# Side-chain choices in a minibinder against a RelE/StbE family toxin

The target is a bacterial addiction module toxin of the RelE/StbE family, and the binder is an 85-residue minibinder.

Target sequence: MIWAVEFLPEAEDDFSRLDGSRQRLIAKAIEKARKNPLPSTEGGYGKPLGNHSVSALAELLKIKLKQQGLRIVYRLQRTDTRMLIIVIGVRTDGEVYKETQRRIDRHK

Starting binder sequence: NKKKDSPNSLMAVIKKVKKEIEEAALRIVNGSDSADKPVSKKAFRIGYRKAAMKELGMNYKNAEAEAEYKAEEYKKKYGAPDEDQ

A model of the two together, with the target as the first chain:
């Protein structure tokens, strides 16, 4: 099955600020997640973004690179078979959630 | 200021990763230095599964499913036989 990957401009900016080794790790994590971006409860690699009920309704999911403290936040768009990457960076779950909300609100 | 010697777009880096996984699959099948030799569909599937598990950290079940898809794509592209000859 083929899932498309799209990026908010801010997520591309986030990526560009990382060094090359972190960029490679992020690209690998995205490629892995793209193979099955469903929530982990459905057998995929995505985990609900920290502040739960709103994240679940909006289908906001994250991939955590534990060793590097990096997180990738995406919106799962099931009908389009698409992952929309919203945030990439070194942040706590709370900080990532707030930034995700700001970016979503900016693009409504 | 920071070094801005970074790669192109995020999509370009992802495409590079995809190519690297396919090359790793061929090296697993043909030996470490033979990424360029085409192989059977079955051999490519096995190599791709191993490469996806090693390079992307995919579990066996997801890696095998993707490898089945990739092996069909490989056979169509290169006319590979279903099994080694």
């Amino acid at each position: 099955m083929i899932w498309a990957v799209e990026f908010l401009p801010e997520a591309e900016d986030d990526f560009s600020r990382l060094d090359g080794s972190r960029q490679r790790l992020i690209a690998k994590a995205i490629e892995k997640a793209r193979k099955n971006p469903l929530p982990s409860t459905e057998g995929g690699y995505g985990k609900p973004l920290g502040n739960h009920s709103v994240s679940a309704l909006a289908e906001l999911l994250k991939i955590k690179l534990k060793q590097q403290g990096l997180r990738i936040v995406y919106r799962l768009q099931r009908t389009d078979t698409r992952m929309l990457i919203i945030v990439i960076g070194v942040r706590t779950d709370g900080e990532v959630y707030k930034e995700t909300q700001r970016r979503i609100d900016r693009h409504k | 200021n920071k070094k801005k010697d970074s790669p192109n777009s995020l999509m370009a880096v992802i495409k590079k990763v995809k190519k690297e996984i396919e090359e790793a699959a061929l090296r697993i099948v043909n030996g470490s230095d033979s990424a360029d030799k085409p192989v059977s569909k079955k051999a490519f599937r096995i190599g791709y599964r191993k490469a996806a598990m090693k390079e992307l950290g995919m579990n066996y079940k997801n890696a095998e499913a993707e490898a089945e898809y990739k092996a069909e794509e490989y056979k169509k592209k290169y006319g590979a036989p279903d099994e080694d000859q």

The target site combines a nonpolar patch (Phe7, Phe15, Ala27, Ile30), charged helix residues (Arg24, Lys28, Glu31, Lys32, Lys35) and loop residues (Asn36, Gly43, Tyr45). Every structure and outcome here is computed, and none comes from measurement.

Each mutant is made from, and compared with, the best design so far, called the template.

## 1. Tyr69→Trp

What does a larger ring do in the binder's third helix?

Result: Tyr69→Trp is predicted to be neutral, so the template stays. Either ring rests against target Ile2, and the extra surface finds no new partner.

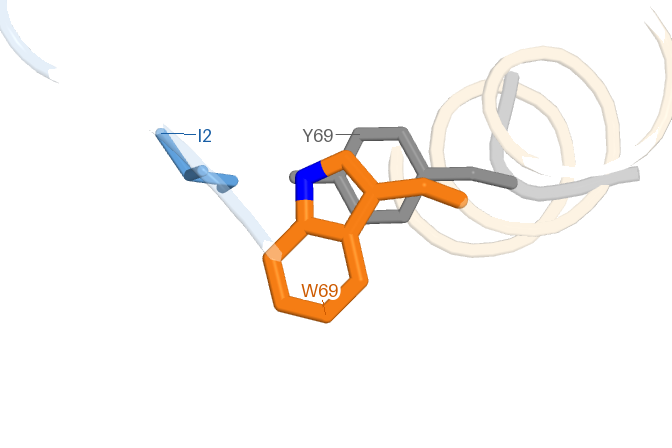
Tyr69→Trp beside target Ile2, with the old side chain gray, the new one orange and target residues blue. Only one of the repeated predictions is pictured each time, with dashes for its possible hydrogen bonds; a bond that most other predictions lack is treated as absent in the text.

## 2. Ile14→Leu

Does moving a side-chain branch matter in the binder's first helix?

Result: Ile14→Leu is predicted to strengthen binding and joins the template. Leucine keeps isoleucine's contacts with target Ala27 and Ile30 and also reaches Phe7, probably fitting the nonpolar patch better at the same size.

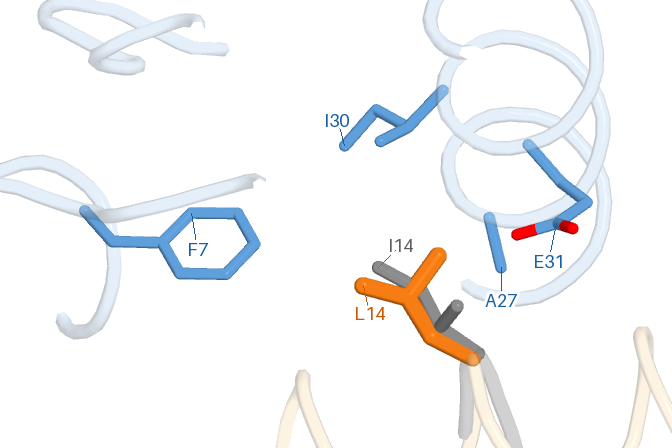
Ile14→Leu with target Phe7, Ala27, Ile30 and Glu31.

## 3. Glu20→Arg

What follows a charge reversal farther along that helix?

Result: The mutation is predicted to be strongly deleterious. Glu20 forms a salt bridge with target Arg24, whereas the mutant cannot be placed reliably. Repulsion between the arginines is a plausible cause.

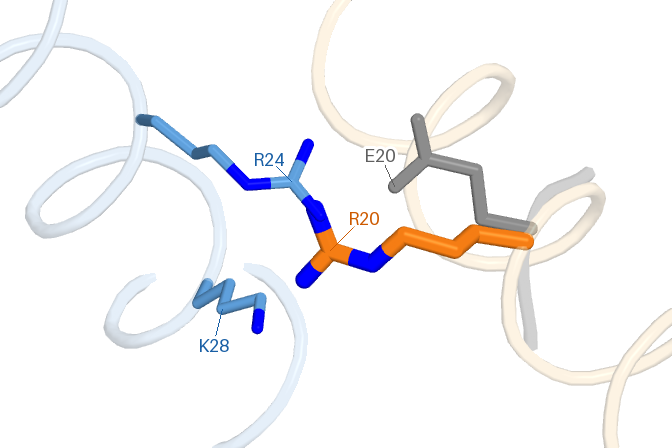
Glu20→Arg laid onto the template's pose, near target Arg24 and Lys28.

## 4. Asn62→Asp

How does an acid compare with an amide in the binder's third helix?

Result: Asn62→Asp is predicted to weaken binding. In the template, asparagine lies against target Asn36 and Tyr45 and hydrogen-bonds to them and to the Gly43 backbone. Aspartate only grazes target Lys35, and some packing elsewhere disappears. Its side chain cannot donate hydrogen bonds, which may explain the loss.

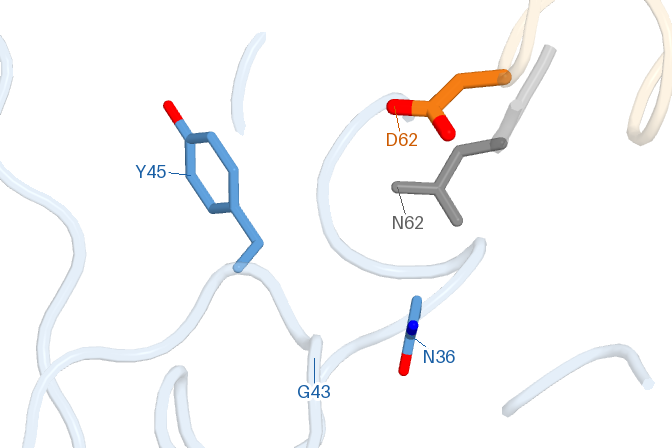
Asn62→Asp with target Asn36, Gly43 and Tyr45.

## 5. Asn62→Phe

What about an aromatic ring at the same position?

Result: Binding is predicted to weaken greatly. Phenylalanine still touches target Tyr45 but makes none of asparagine's hydrogen bonds, and ring contact apparently cannot compensate.

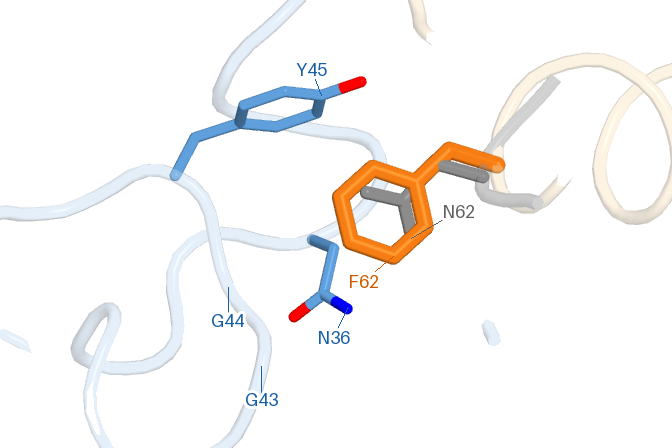
Asn62→Phe with target Asn36, Gly43, Gly44 and Tyr45.

## 6. Glu20→Asp

Does the length of the acid at binder position 20 matter?

Result: Shortening it is predicted to be neutral, and the template keeps glutamate. Both acids pair with target Arg24, suggesting that charge matters more than reach here.

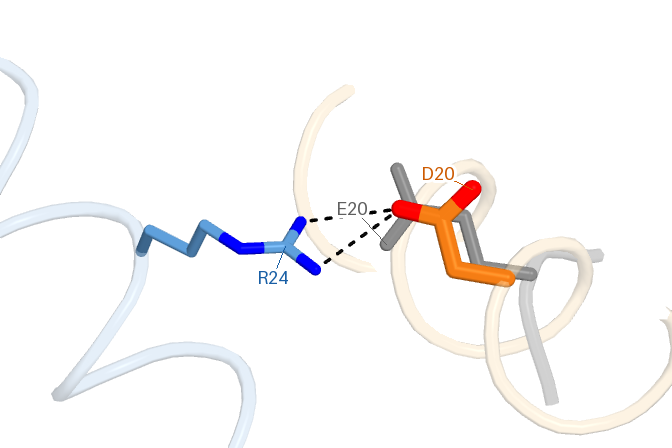
Glu20→Asp beside target Arg24.

## 7. Lys18→Glu

What does swapping a base for an acid do in the binder's first helix?

Result: Lys18→Glu is predicted to be strongly beneficial and is carried forward. Lysine sits near the like charge of target Arg34, while glutamate forms a salt bridge with target Lys35. Binder Tyr48 and Leu56 also gain contacts with that lysine. Together these changes seem to outweigh glutamate's closeness to target Glu31.

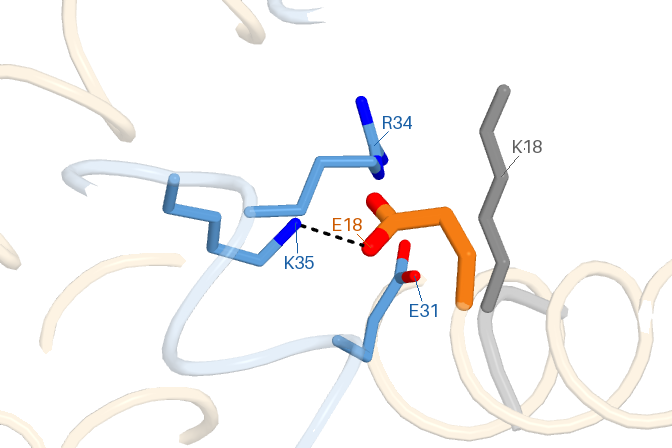
Lys18→Glu with target Glu31, Arg34 and Lys35.

## 8. Glu18→Gln

How does an uncharged side chain of similar shape fare there?

Result: A large loss of binding strength is predicted. Glutamine touches and hydrogen-bonds to target Glu31 but gives up the salt bridge to Lys35. The negative charge itself therefore appears important, beyond simply removing the original lysine.

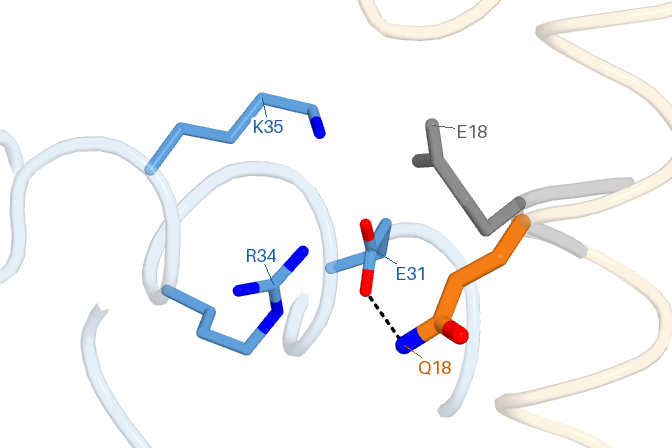
Glu18→Gln with target Glu31, Arg34 and Lys35.

## 9. Val17→Glu

Does an acid suit the neighboring binder position?

Result: Val17→Glu is predicted to weaken binding sharply. Valine nestles against target Ala27, Lys28 and Glu31, of which glutamate retains only Ala27. Binder Val13 also loses target Phe15, and binder Glu20 loses its salt bridge. A charge in this snug spot probably disturbs how the helix sits.

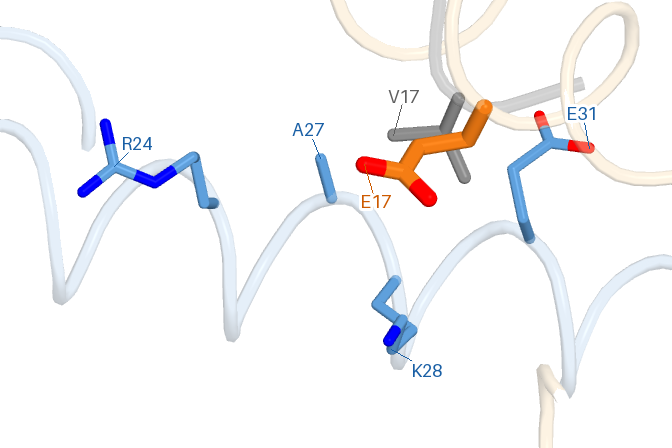
Val17→Glu with target Arg24, Ala27, Lys28 and Glu31.

## 10. Leu10→Glu

And an acid earlier in the binder's first helix?

Result: This mutation is predicted to be neutral and is not retained. Like leucine, glutamate contacts target Phe7 and Phe15, although it also meets the like-charged Glu12. Its methylene groups may supply enough of the packing.

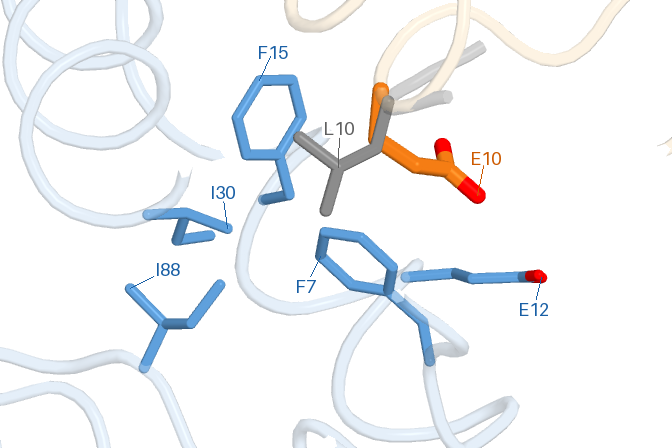
Leu10→Glu with target Phe7, Glu12, Phe15, Ile30 and Ile88.

## 11. Met58→Phe

What does a ring do in the loop between the binder's second and third helices?

Result: Met58→Phe is predicted to be highly deleterious. Methionine lies against target Lys35 and Tyr45. The mutant's placement is uncertain, so contacts cannot explain the outcome, though a rigid ring may fit less easily than a flexible chain.

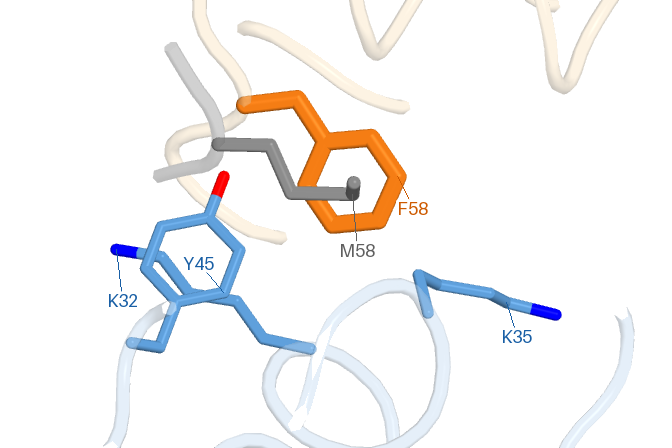
Met58→Phe with target Lys32, Lys35 and Tyr45.

## 12. Asn62→Ser

How does a smaller polar residue do at binder position 62?

Result: Serine is predicted to weaken binding substantially. It stays against target Tyr45 but loses asparagine's hydrogen bonds, presumably because it is too short to span the loop.

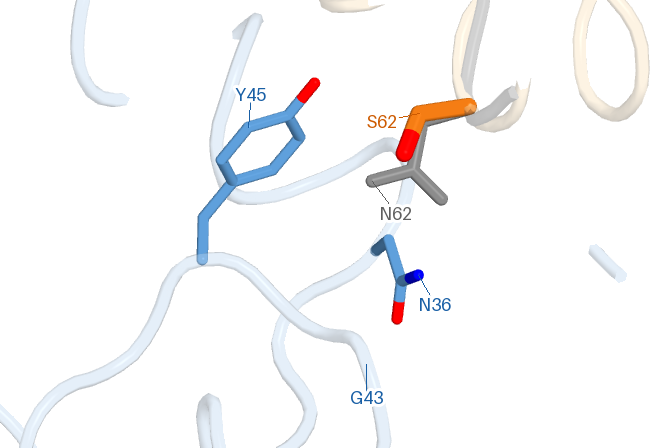
Asn62→Ser with target Asn36, Gly43 and Tyr45.

## 13. Leu14→Phe

What does more nonpolar bulk do at binder position 14?

Result: The prediction is strongly deleterious. Phenylalanine keeps leucine's partners and adds target Phe15, but binder Tyr48 and Leu56 lose their hold on target Lys35. The ring may shift the binder, gaining local contact at a cost elsewhere.

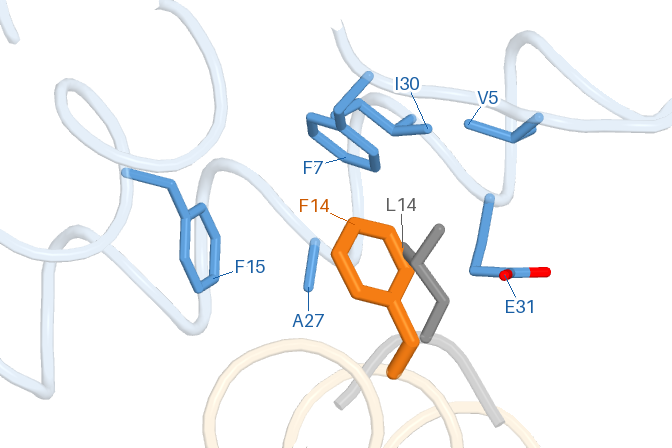
Leu14→Phe with target residues including Phe7, Phe15, Ala27 and Ile30.

## 14. Leu14→Lys

What about a flexible, charged chain there?

Result: Leu14→Lys is predicted to weaken binding severely. Leucine contacts target Phe7, Ala27 and Ile30, whereas no dependable arrangement emerges for lysine. Burying a charge in that patch is likely costly.

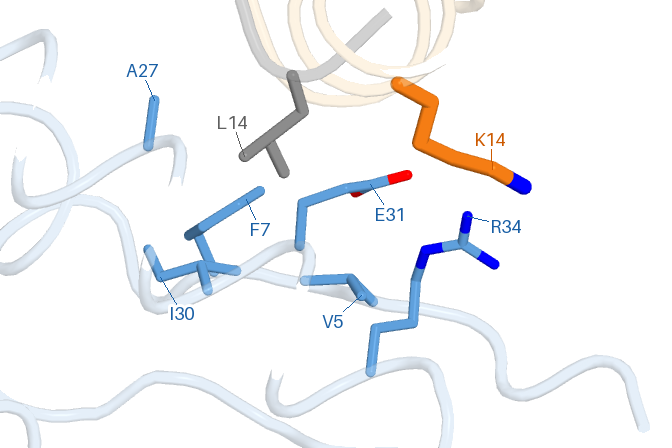
Leu14→Lys laid onto the template's pose, with target residues including Phe7, Ala27 and Ile30.

## 15. Met11→Gln

How does an amide compare with methionine in the binder's first helix?

Result: The exchange is predicted to be neutral, leaving the template unchanged. Glutamine preserves the contact with target Phe7 and adds a hydrogen bond to the Val5 backbone, which may only repay the cost of shedding water.

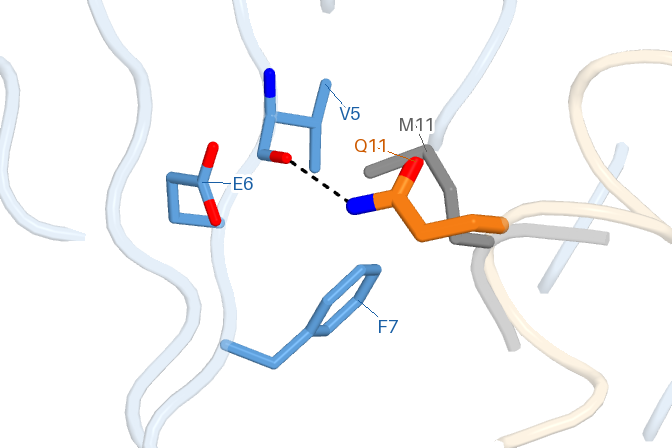
Met11→Gln with target Val5, Glu6 and Phe7.

## 16. Asn62→Gln

What does lengthening the amide at binder position 62 do?

Result: Asn62→Gln is predicted to be strongly deleterious. Hydrogen bonds to target Gly43 and Tyr45 survive, but contact with Asn36 goes, as do links from the binder's second helix to target Lys28 and Lys35. The extra methylene probably misaligns this region.

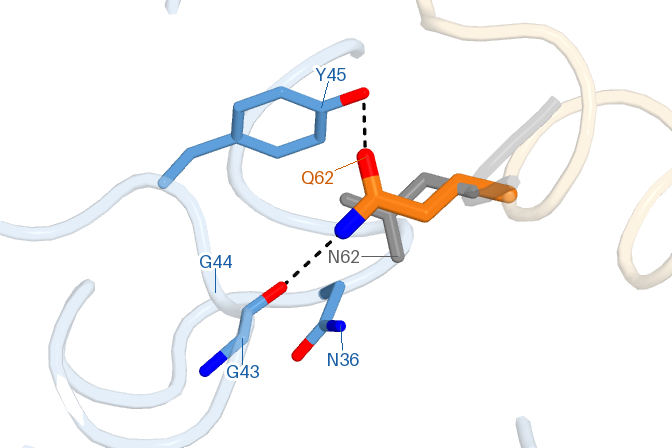
Asn62→Gln with target Asn36, Gly43, Gly44 and Tyr45.

## The final design

The best design carries Ile14→Leu and Lys18→Glu and is predicted to bind far more strongly than the start.

Final binder sequence: NKKKDSPNSLMAVLKKVEKEIEEAALRIVNGSDSADKPVSKKAFRIGYRKAAMKELGMNYKNAEAEAEYKAEEYKKKYGAPDEDQ

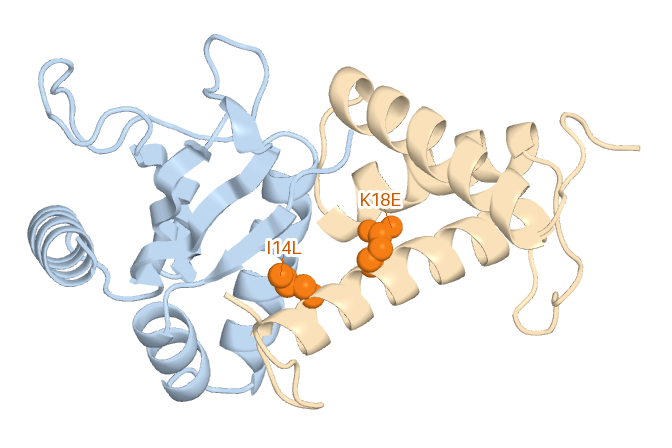
The final complex, with the target pale blue, the binder pale orange and the side chains from Ile14→Leu and Lys18→Glu as orange spheres.

## What this target wants from a binder

In the binder's first helix, the predictions favor leucine at 14 for the nonpolar patch and compact, nonpolar valine at 17. They also favor acids facing target bases: glutamate at 18 for Lys35, and glutamate or aspartate at 20 for Arg24. Near the target's loop, they favor flexible methionine at binder position 58 and asparagine at 62, whose length and hydrogen bonding both seem to matter. Binder positions 10, 11 and 69 tolerate the replacements tried.

The predictions argue against a ring or positive charge at binder position 14, an acid at 17, loss of the acid at 18, a base at 20, a ring at 58, and replacing asparagine at 62.